# Editing a minibinder against a Bacillales CBS domain-containing protein

The target is a CBS domain-containing protein from Bacillales.

Target sequence: MAKTLKDIMSTDIVTVTLEEHIYGIALKMKEHDTGFIPVVEGRKLIGVVTDRDLVVRGYAEKHSGSTSVTEVMTKDIQTVTPDTTVDEAAKLMAKDQIRRLPVVENGELVGVVAIGDLAVRSSYEDEAGQALSEISENHATQNL

Starting binder sequence: GPLDNVAAWVEPVRDSDGNEVFAVYARDADGVIHTFREVVRPVNPFYAAETDEDAFFPLRDDAEQIADLVLRMLRR

Co-folded model of the target and the binder:
């Protein structure tokens, strides 16, 4: 049977709300050792923010640490569902050069999958290996 | 490994008005030291900082947080 994201996704998700600021987000990134934080209202996914966003779209543009998350987050978010297969997710990540995908069910954030999670041994090992290889080649030219 | 050379840090400096401000520096995996402007410019071609002083930060806490974020970016 095809392995789905429900089996491999991370459910211990560090999130912030729209009331958060750059400084607080960066502290959460440091405390939880993550560079990817979904922005939610209740359980509803609103956006995502990365450590690169904080640097490039935040501090580099003369925003201070008191600047709202809304100034740096991405609202147009590619998502998947818990029933998405590992193969489908790997192809999507490779195609769109995505390292992290929020997993959404019934409009609610239920997990996050990282490209490294697709390396879990299964009948789809070749697909995950190809996705990792394609992303690795592009990362050689960009440190993110 | 090569990522052992990666670092980022804050230095207090004086701007042209004599105010204490804070510069962020980074050292990449090749051991090359970059200013914050040099870190951002390749990934944001619309970045407006014309000099390194344009990329100084008035608050040490912000600069320290930026250095940590830059370090995380370089280690990926």
């Amino acid at each position: 049977m095809a392995k789905t994201l429900k089996d491999i996704m991370s459910t211990d998700i560090v999130t912030v709300t729209l009331e958060e600021h750059i400084y607080g987000i960066a502290l959460k990134m440091k405390e939880h050792d993550t560079g990817f934080i979904p922005v939610v209202e209740g359980r509803k996914l609103i956006g995502v923010v990365t450590d690169r966003d904080l640097v490039v779209r935040g501090y580099a543009e003369k925003h201070s640490g008191s600047t709202s998350v809304t100034e740096v987050m991405t609202k147009d978010i590619q998502t998947v569902t818990p029933d998405t297969t590992v193969d489908e997710a790997a192809k999507l990540m490779a195609k769109d050069q995505i390292r992290r995908l929020p997993v959404v069910e019934n409009g609610e954030l239920v997990g996050v999958v990282a490209i490294g999670d697709l390396a879990v041994r299964s009948s789809y090992e070749d697909e995950a290996g190809q996705a990792l290889s394609e992303i690795s080649e592009n990362h050689a030219t960009q440190n993110l | 490994g090569p990522l052992d050379n990666v670092a980022a840090w804050v230095e207090p400096v004086r701007d042209s008005d004599g105010n204490e401000v804070f510069a962020v520096y980074a050292r990449d995996a090749d051991g090359v030291i970059h200013t914050f402007r040099e870190v951002v410019r390749p990934v944001n071609p619309f970045y407006a900082a014309e000099t390194d002083e344009d990329a100084f930060f008035p608050l040490r806490d912000d600069a320290e947080q930026i250095a940590d974020l830059v370090l995380r970016m370089l280690r990926r």

Every structure and outcome here reflects a model's prediction of the interface, not a lab measurement.

## Val43Tyr

The predicted binding outcome for Val43Tyr, compared with the starting sequence, is a gain. The model cannot place the starting binder with confidence, but with tyrosine in the binder's first helix, position 43 rests against the target's Arg52 and Val56. A longer side chain may reach a surface that valine cannot. This variant becomes the parent sequence.

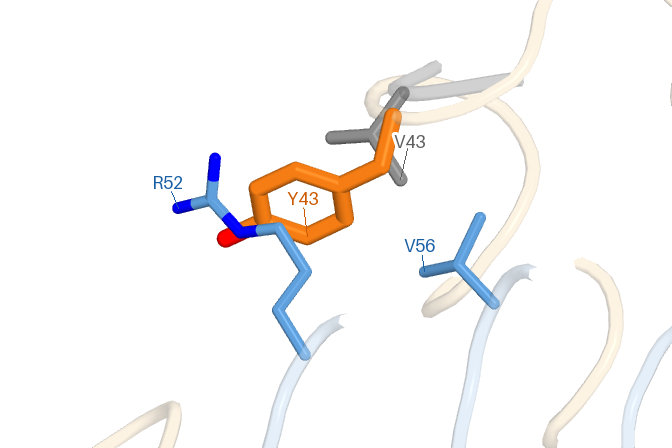
Val43Tyr beside target Arg52 and Val56, with the old side chain in gray, the new one in orange and target residues in blue. In every panel, a dashed line is a polar contact in that particular model; some don't hold up in repeat predictions, and the text doesn't count them.

## Ala55Tyr and Asp62Ile

With Ala55Tyr and Asp62Ile, the complex is predicted to form far less readily. In the parent sequence, loop residue Ala55 grazes target Lys62, while Asp62, in the second helix, lies against target Tyr59 and hydrogen bonds to the backbone of target Gly65. The variant has no reliable placement, and neither edit can be blamed alone. Both are dropped.

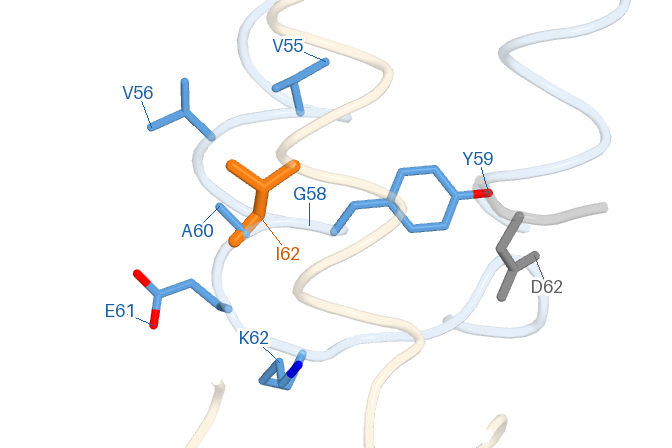
Asp62Ile overlaid on the parent sequence's pose, near target Tyr59, Ala60 and Lys62.

## Ile66Val

The Ile66Val variant is expected to bind the target far better. This second-helix position touches target Tyr59 both before and after losing a methyl group. Elsewhere, binder Tyr43 picks up target His139, and binder Arg72 trades a hydrogen bond to the target's Thr34 backbone for contact with its Asp51. The smaller side chain may let the helix settle more comfortably. Val66 joins the parent sequence.

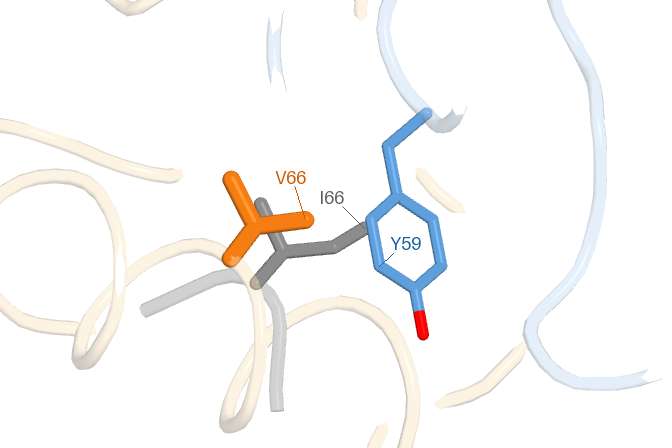
Ile66Val next to target Tyr59.

## Gln65Phe

For Gln65Phe, the model predicts severely impaired binding. Gln65, on the binder's second helix, contacts target Tyr23, Ala26 and Tyr59, hydrogen bonding to Tyr59 and the Tyr23 backbone. Phenylalanine keeps those neighbors and adds target Leu27 but cannot make the hydrogen bonds, and binder Asp54 and Asp62 lose contacts too. The rigid ring may be too bulky here, and the edit is dropped.

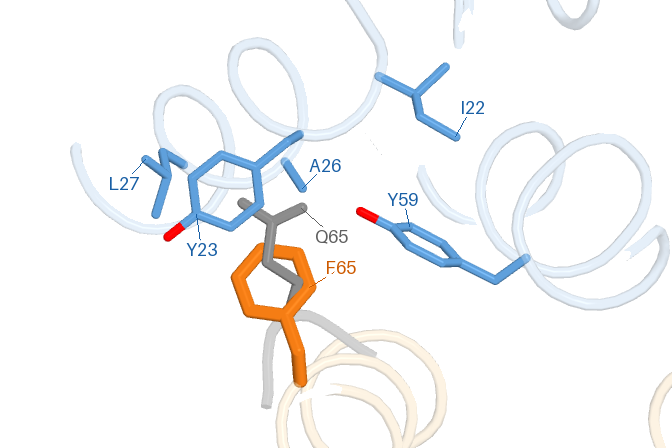
Gln65Phe among target Tyr23, Ala26, Leu27 and Tyr59.

## Asp68Glu

Against the parent sequence, the computed outcome for Asp68Glu is a wash. Either acid at this second-helix position forms a salt bridge with target Lys30, whose flexible side chain can presumably accommodate the extra length. Binder Tyr43 loses touch with target His139 at no apparent cost. Asp68 stays.

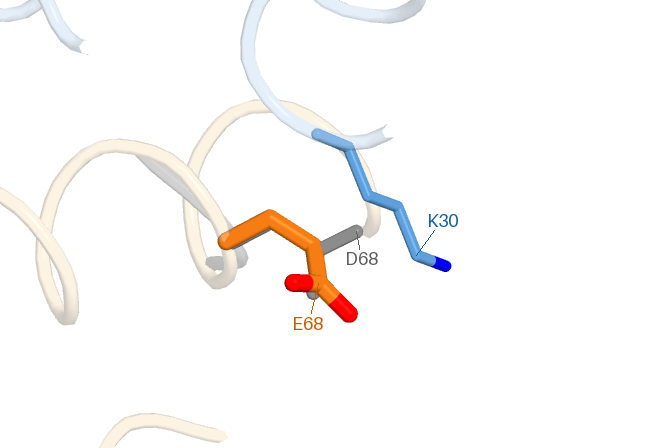
Asp68Glu beside target Lys30.

## Asp61Met and Asp62Met

After Asp61Met and Asp62Met, the modelled complex forms far less readily. In the binder's second helix, Asp61 only brushes target Tyr23, whereas Asp62 engages target Tyr59 and Gly65. With long, nonpolar methionines replacing both, the model finds no convincing arrangement. Position 62 is again a suspect, though the paired edits leave that open. Neither is kept.

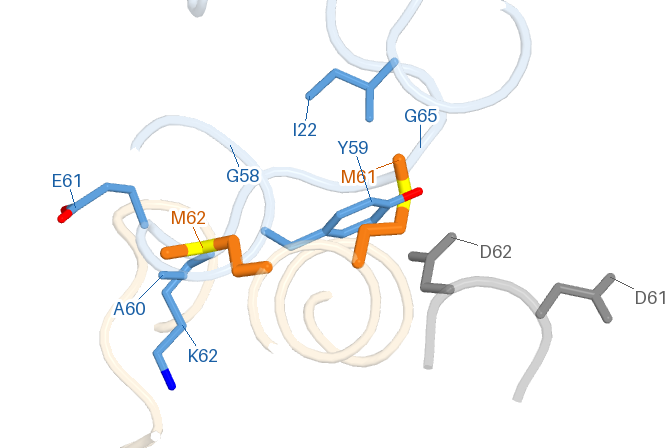
Asp61Met and Asp62Met overlaid on the parent sequence's pose, near target Ile22, Tyr59 and Gly65.

## Asp62Leu

The Asp62Leu variant is predicted to bind far worse. This edit alone removes the carboxylate that bonds to the target's Gly65 backbone, and the binder's placement becomes uncertain. Leucine branches as aspartate does but is bulkier and nonpolar, which may fit poorly beside the polar backbone of a target loop. The parent sequence keeps Asp62.

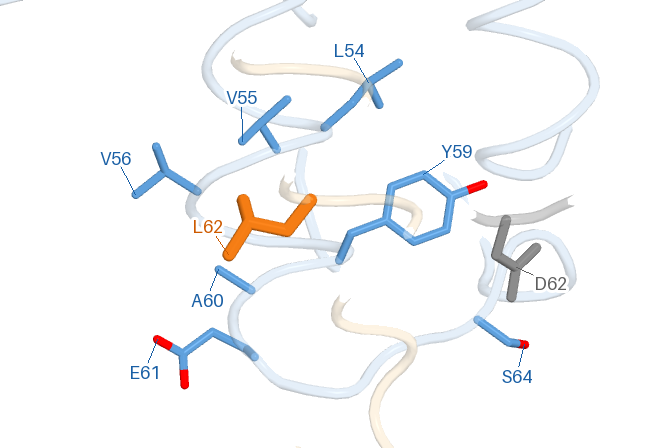
Asp62Leu overlaid on the parent sequence's pose, near target Tyr59, Ala60 and Ser64.

## Asp54Gln

The model reports greatly impaired binding for Asp54Gln. Asp54 sits in a binder loop and shares a backbone hydrogen bond with target Lys62, while the glutamine variant cannot be placed reliably. A backbone contact does not readily explain this sensitivity, but aspartate's charge or its influence on loop shape may matter. Asp54 is retained.

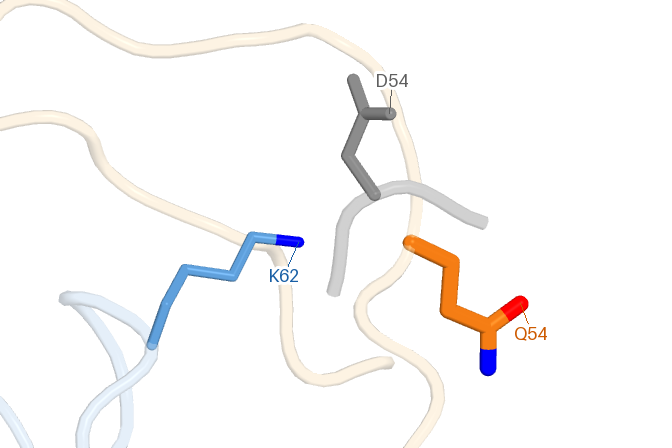
Asp54Gln overlaid on the parent sequence's pose, beside target Lys62.

## Val39Phe and Gln65Val

The predicted result of Val39Phe with Gln65Val, relative to the parent sequence, is a large gain. In the binder's first helix, position 39 goes from no lasting contact to a glancing one with target Val55. Val65 gives up glutamine's hydrogen bonds but nestles among target Tyr23, Ala26, Tyr59 and now Leu27. Binder Asp62 also gains a hydrogen bond to Tyr59.

A compact nonpolar side chain plausibly suits this largely hydrophobic patch. Reaching Leu27 cannot be the whole story, since Phe65 reaches it too, and neither edit is tested alone. Both enter the parent sequence.

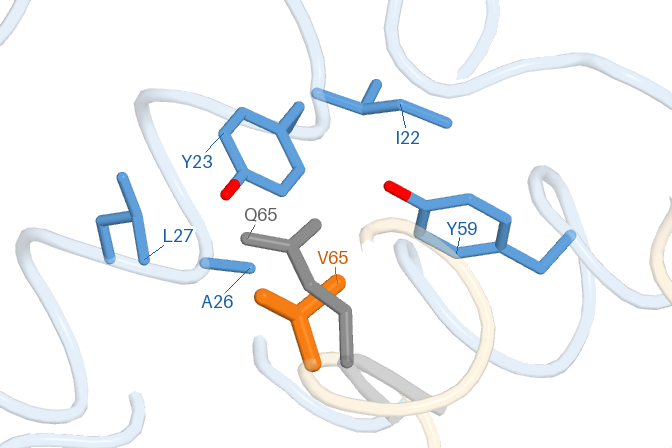
Gln65Val among target Tyr23, Ala26, Leu27 and Tyr59.

## Phe36Tyr

With Phe36Tyr, the complex is expected to form less readily. Either ring, projecting from the first helix, lies against target Val55 and Ala60. Tyrosine adds hydrogen bonds to their backbones, while binder Met73 loses contact with target Asp51. The new bonds may not repay the cost of taking a hydroxyl out of water and fitting it in. Phe36 stays.

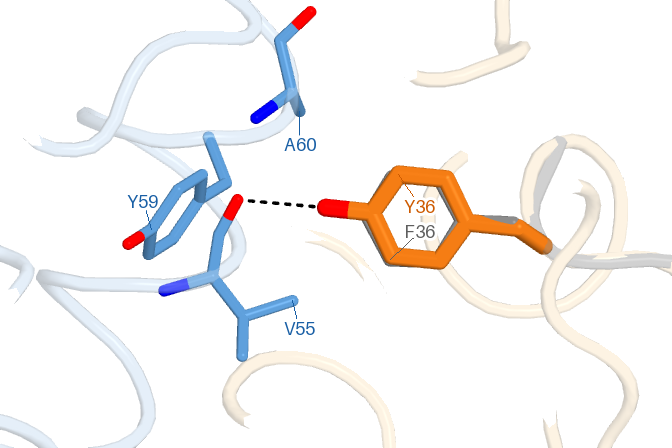
Phe36Tyr with target Val55, Tyr59 and Ala60.

## Val66His

The Val66His variant binds far worse in the prediction. Valine sits against target Tyr59, but histidine leaves the model without a dependable complex. Together with the isoleucine comparison, this suggests a tight space that favors a small nonpolar side chain over a larger or more polar one. The parent sequence keeps Val66.

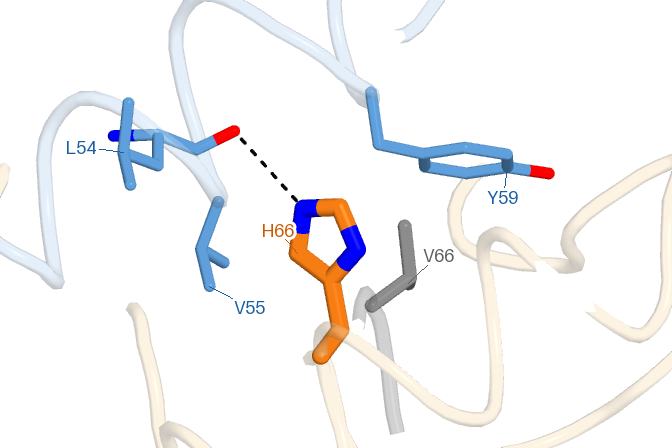
Val66His overlaid on the parent sequence's pose, near target Leu54, Val55 and Tyr59.

## Asp61Glu

For Asp61Glu, the model indicates essentially unaltered binding. Both acids lean on target Tyr23. Next door, binder Asp62 loses its hydrogen bonds to target Tyr59 and Gly65, a hint that these bonds are dispensable. With no clear advantage, the edit is set aside.

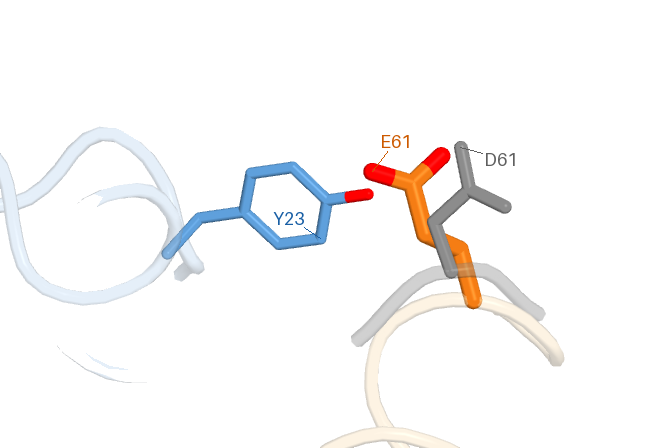
Asp61Glu beside target Tyr23.

## Val65Glu

Compared with the parent sequence, Val65Glu is a large predicted loss. Glutamate still meets target Tyr23, Ala26 and Tyr59 but no longer Leu27, and binder Asp61 and Asp62 lose contacts as well. The likely problem is placing a longer, charged side chain in a mostly nonpolar patch. Val65 remains.

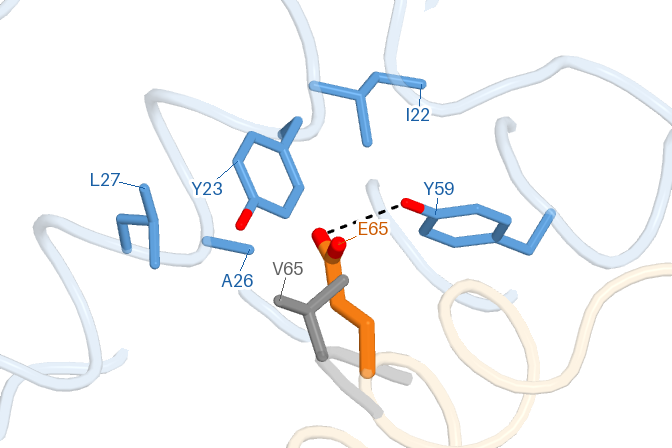
Val65Glu among target Tyr23, Ala26, Leu27 and Tyr59.

## Tyr43Gln

After Tyr43Gln, the computed complex forms about as readily. Where tyrosine rests on target Arg52 and Val56, glutamine keeps the Val56 contact and hydrogen bonds with Arg52. An aromatic ring therefore seems optional, perhaps because both residues reach farther than the original valine. The parent sequence keeps Tyr43.

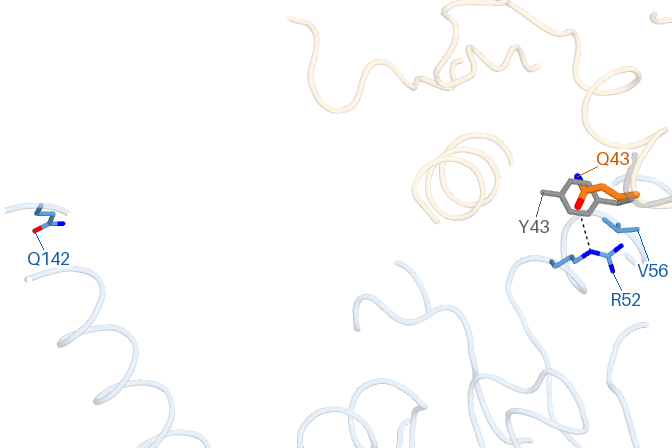
Tyr43Gln with target Arg52, Val56 and Gln142.

## Leu69Gly and Arg72Met

The variant carrying Leu69Gly and Arg72Met is expected to bind far worse. On the second helix, Leu69 fits against target Ala26, Asp51, Leu54 and Val55, while Arg72 meets target Thr34 and Asp51 and forms a salt bridge with Asp33. The edited binder has no trustworthy placement. Glycine removes a hydrophobic side chain and tends to loosen helices, and methionine removes a complementary charge, so either could contribute. Both are dropped.

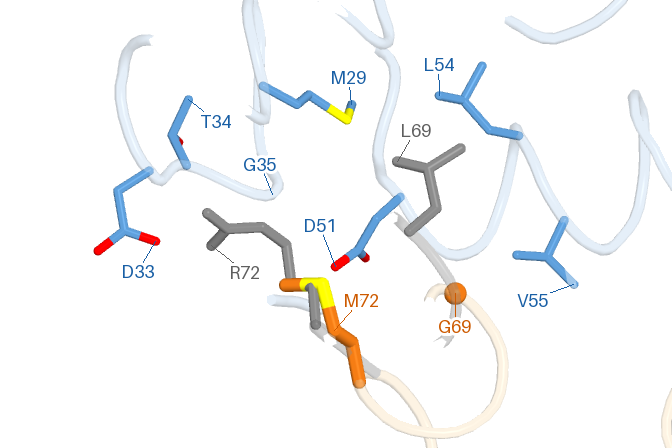
Leu69Gly and Arg72Met overlaid on the parent sequence's pose, near target Asp33, Asp51, Leu54 and Val55.

## Phe22Tyr

The model predicts roughly unchanged binding for Phe22Tyr. Position 22 lies on the binder's second strand, where neither ring makes sustained contact with the target, which probably explains the tolerance. Binder Arg76 gains a contact with target Arg99 without evident benefit. Phe22 stays.

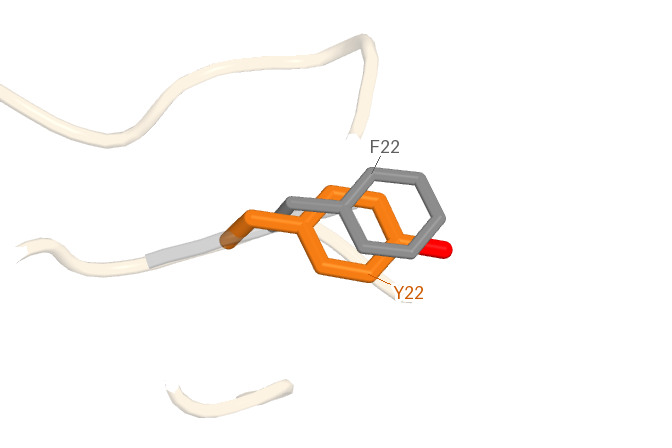
Phe22Tyr, with no target residue close enough to be drawn.

## Asp62Ala

The predicted outcome for Asp62Ala, set against the parent sequence, is a wash. Alanine only skims target Tyr59 and lacks aspartate's hydrogen bonds to Tyr59 and Gly65. Binder Leu69 and Val70 gain contacts, while Asp61 and Val65 lose some. Although the parent sequence has changed since Asp62Leu, this suggests that leucine's problem is nonpolar bulk more than missing hydrogen bonds. Asp62 is retained.

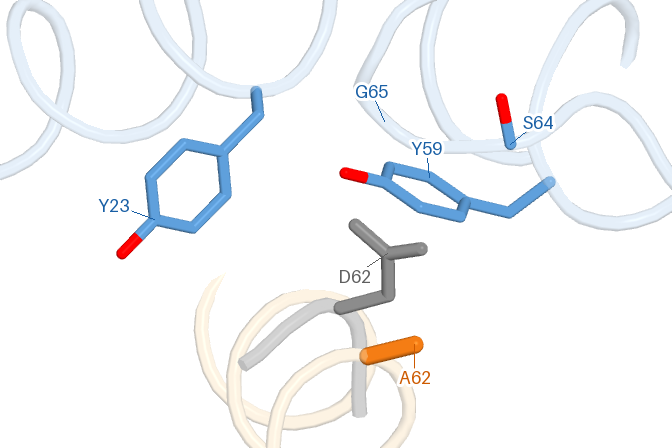
Asp62Ala with target Tyr23, Tyr59, Ser64 and Gly65.

## Met73Tyr

With Met73Tyr, the modelled complex forms far less readily. Met73, on the second helix, lies across target Asp51, Arg52 and Val55, whereas tyrosine finds no stable contact. Binder Tyr43 and Asp54 also lose their hold on the target. A rigid ring presumably cannot follow the surface as flexible methionine does. The edit is dropped.

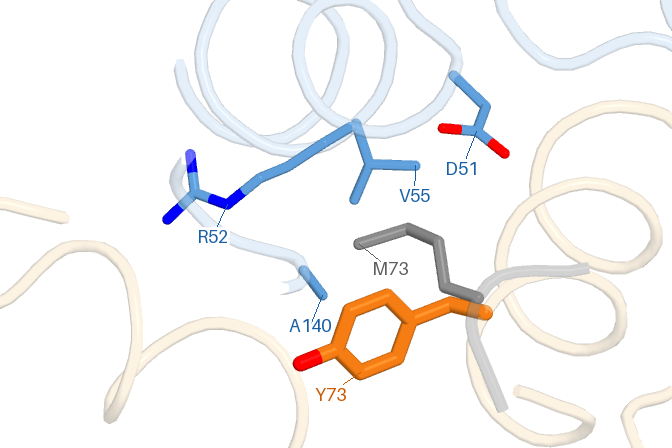
Met73Tyr with target Asp51, Arg52, Val55 and Ala140.

## Val39Phe, Val43Tyr, Gln65Val and Ile66Val together

The best design in the series carries Val39Phe, Val43Tyr, Gln65Val and Ile66Val. It is predicted to bind far better than the starting sequence, with a confidently modelled interface.

Final binder sequence: GPLDNVAAWVEPVRDSDGNEVFAVYARDADGVIHTFREFVRPYNPFYAAETDEDAFFPLRDDAEVVADLVLRMLRR

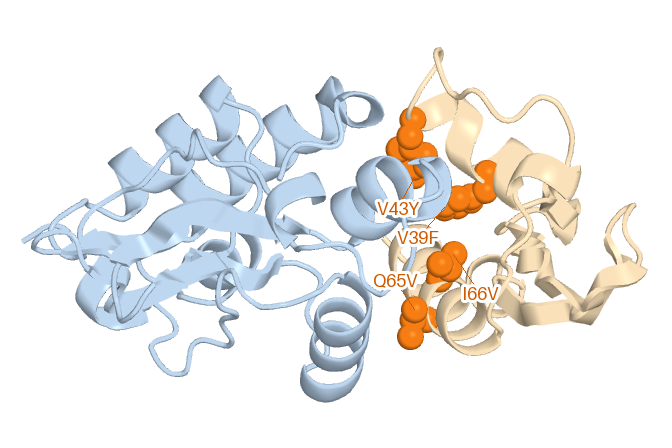
The whole final complex, with the target in pale blue, the binder in pale orange and side chains that differ from the start as orange spheres.

## What this target wants from a binder

The predictions favor a helix that lays nonpolar side chains of modest size on the target's Tyr23, Ala26, Leu27, Val55 and Tyr59. Valine is the preferred residue among those tried at binder positions 65 and 66, with Leu69 and flexible Met73 continuing that face. From the first helix, Phe36 covers target Val55 and Ala60, and either tyrosine or glutamine at position 43 reaches target Arg52 and Val56.

Complementary charges border this core: binder Asp68 pairs with target Lys30, Arg72 with target Asp33, and Arg76 with target Asp51, though no variant isolates the value of these charges. The model accepts either acid at binder positions 61 and 68, accepts aspartate or alanine at 62, and strongly prefers aspartate to glutamine at 54.

The predictions argue against rings at binder positions 65, 66 and 73, glutamate at 65, nonpolar bulk at 62, a hydroxyl on Phe36, and losing Leu69 and Arg72 together. Across these variants, they appear to favor a side chain that fits its space over one that simply adds hydrogen bonds.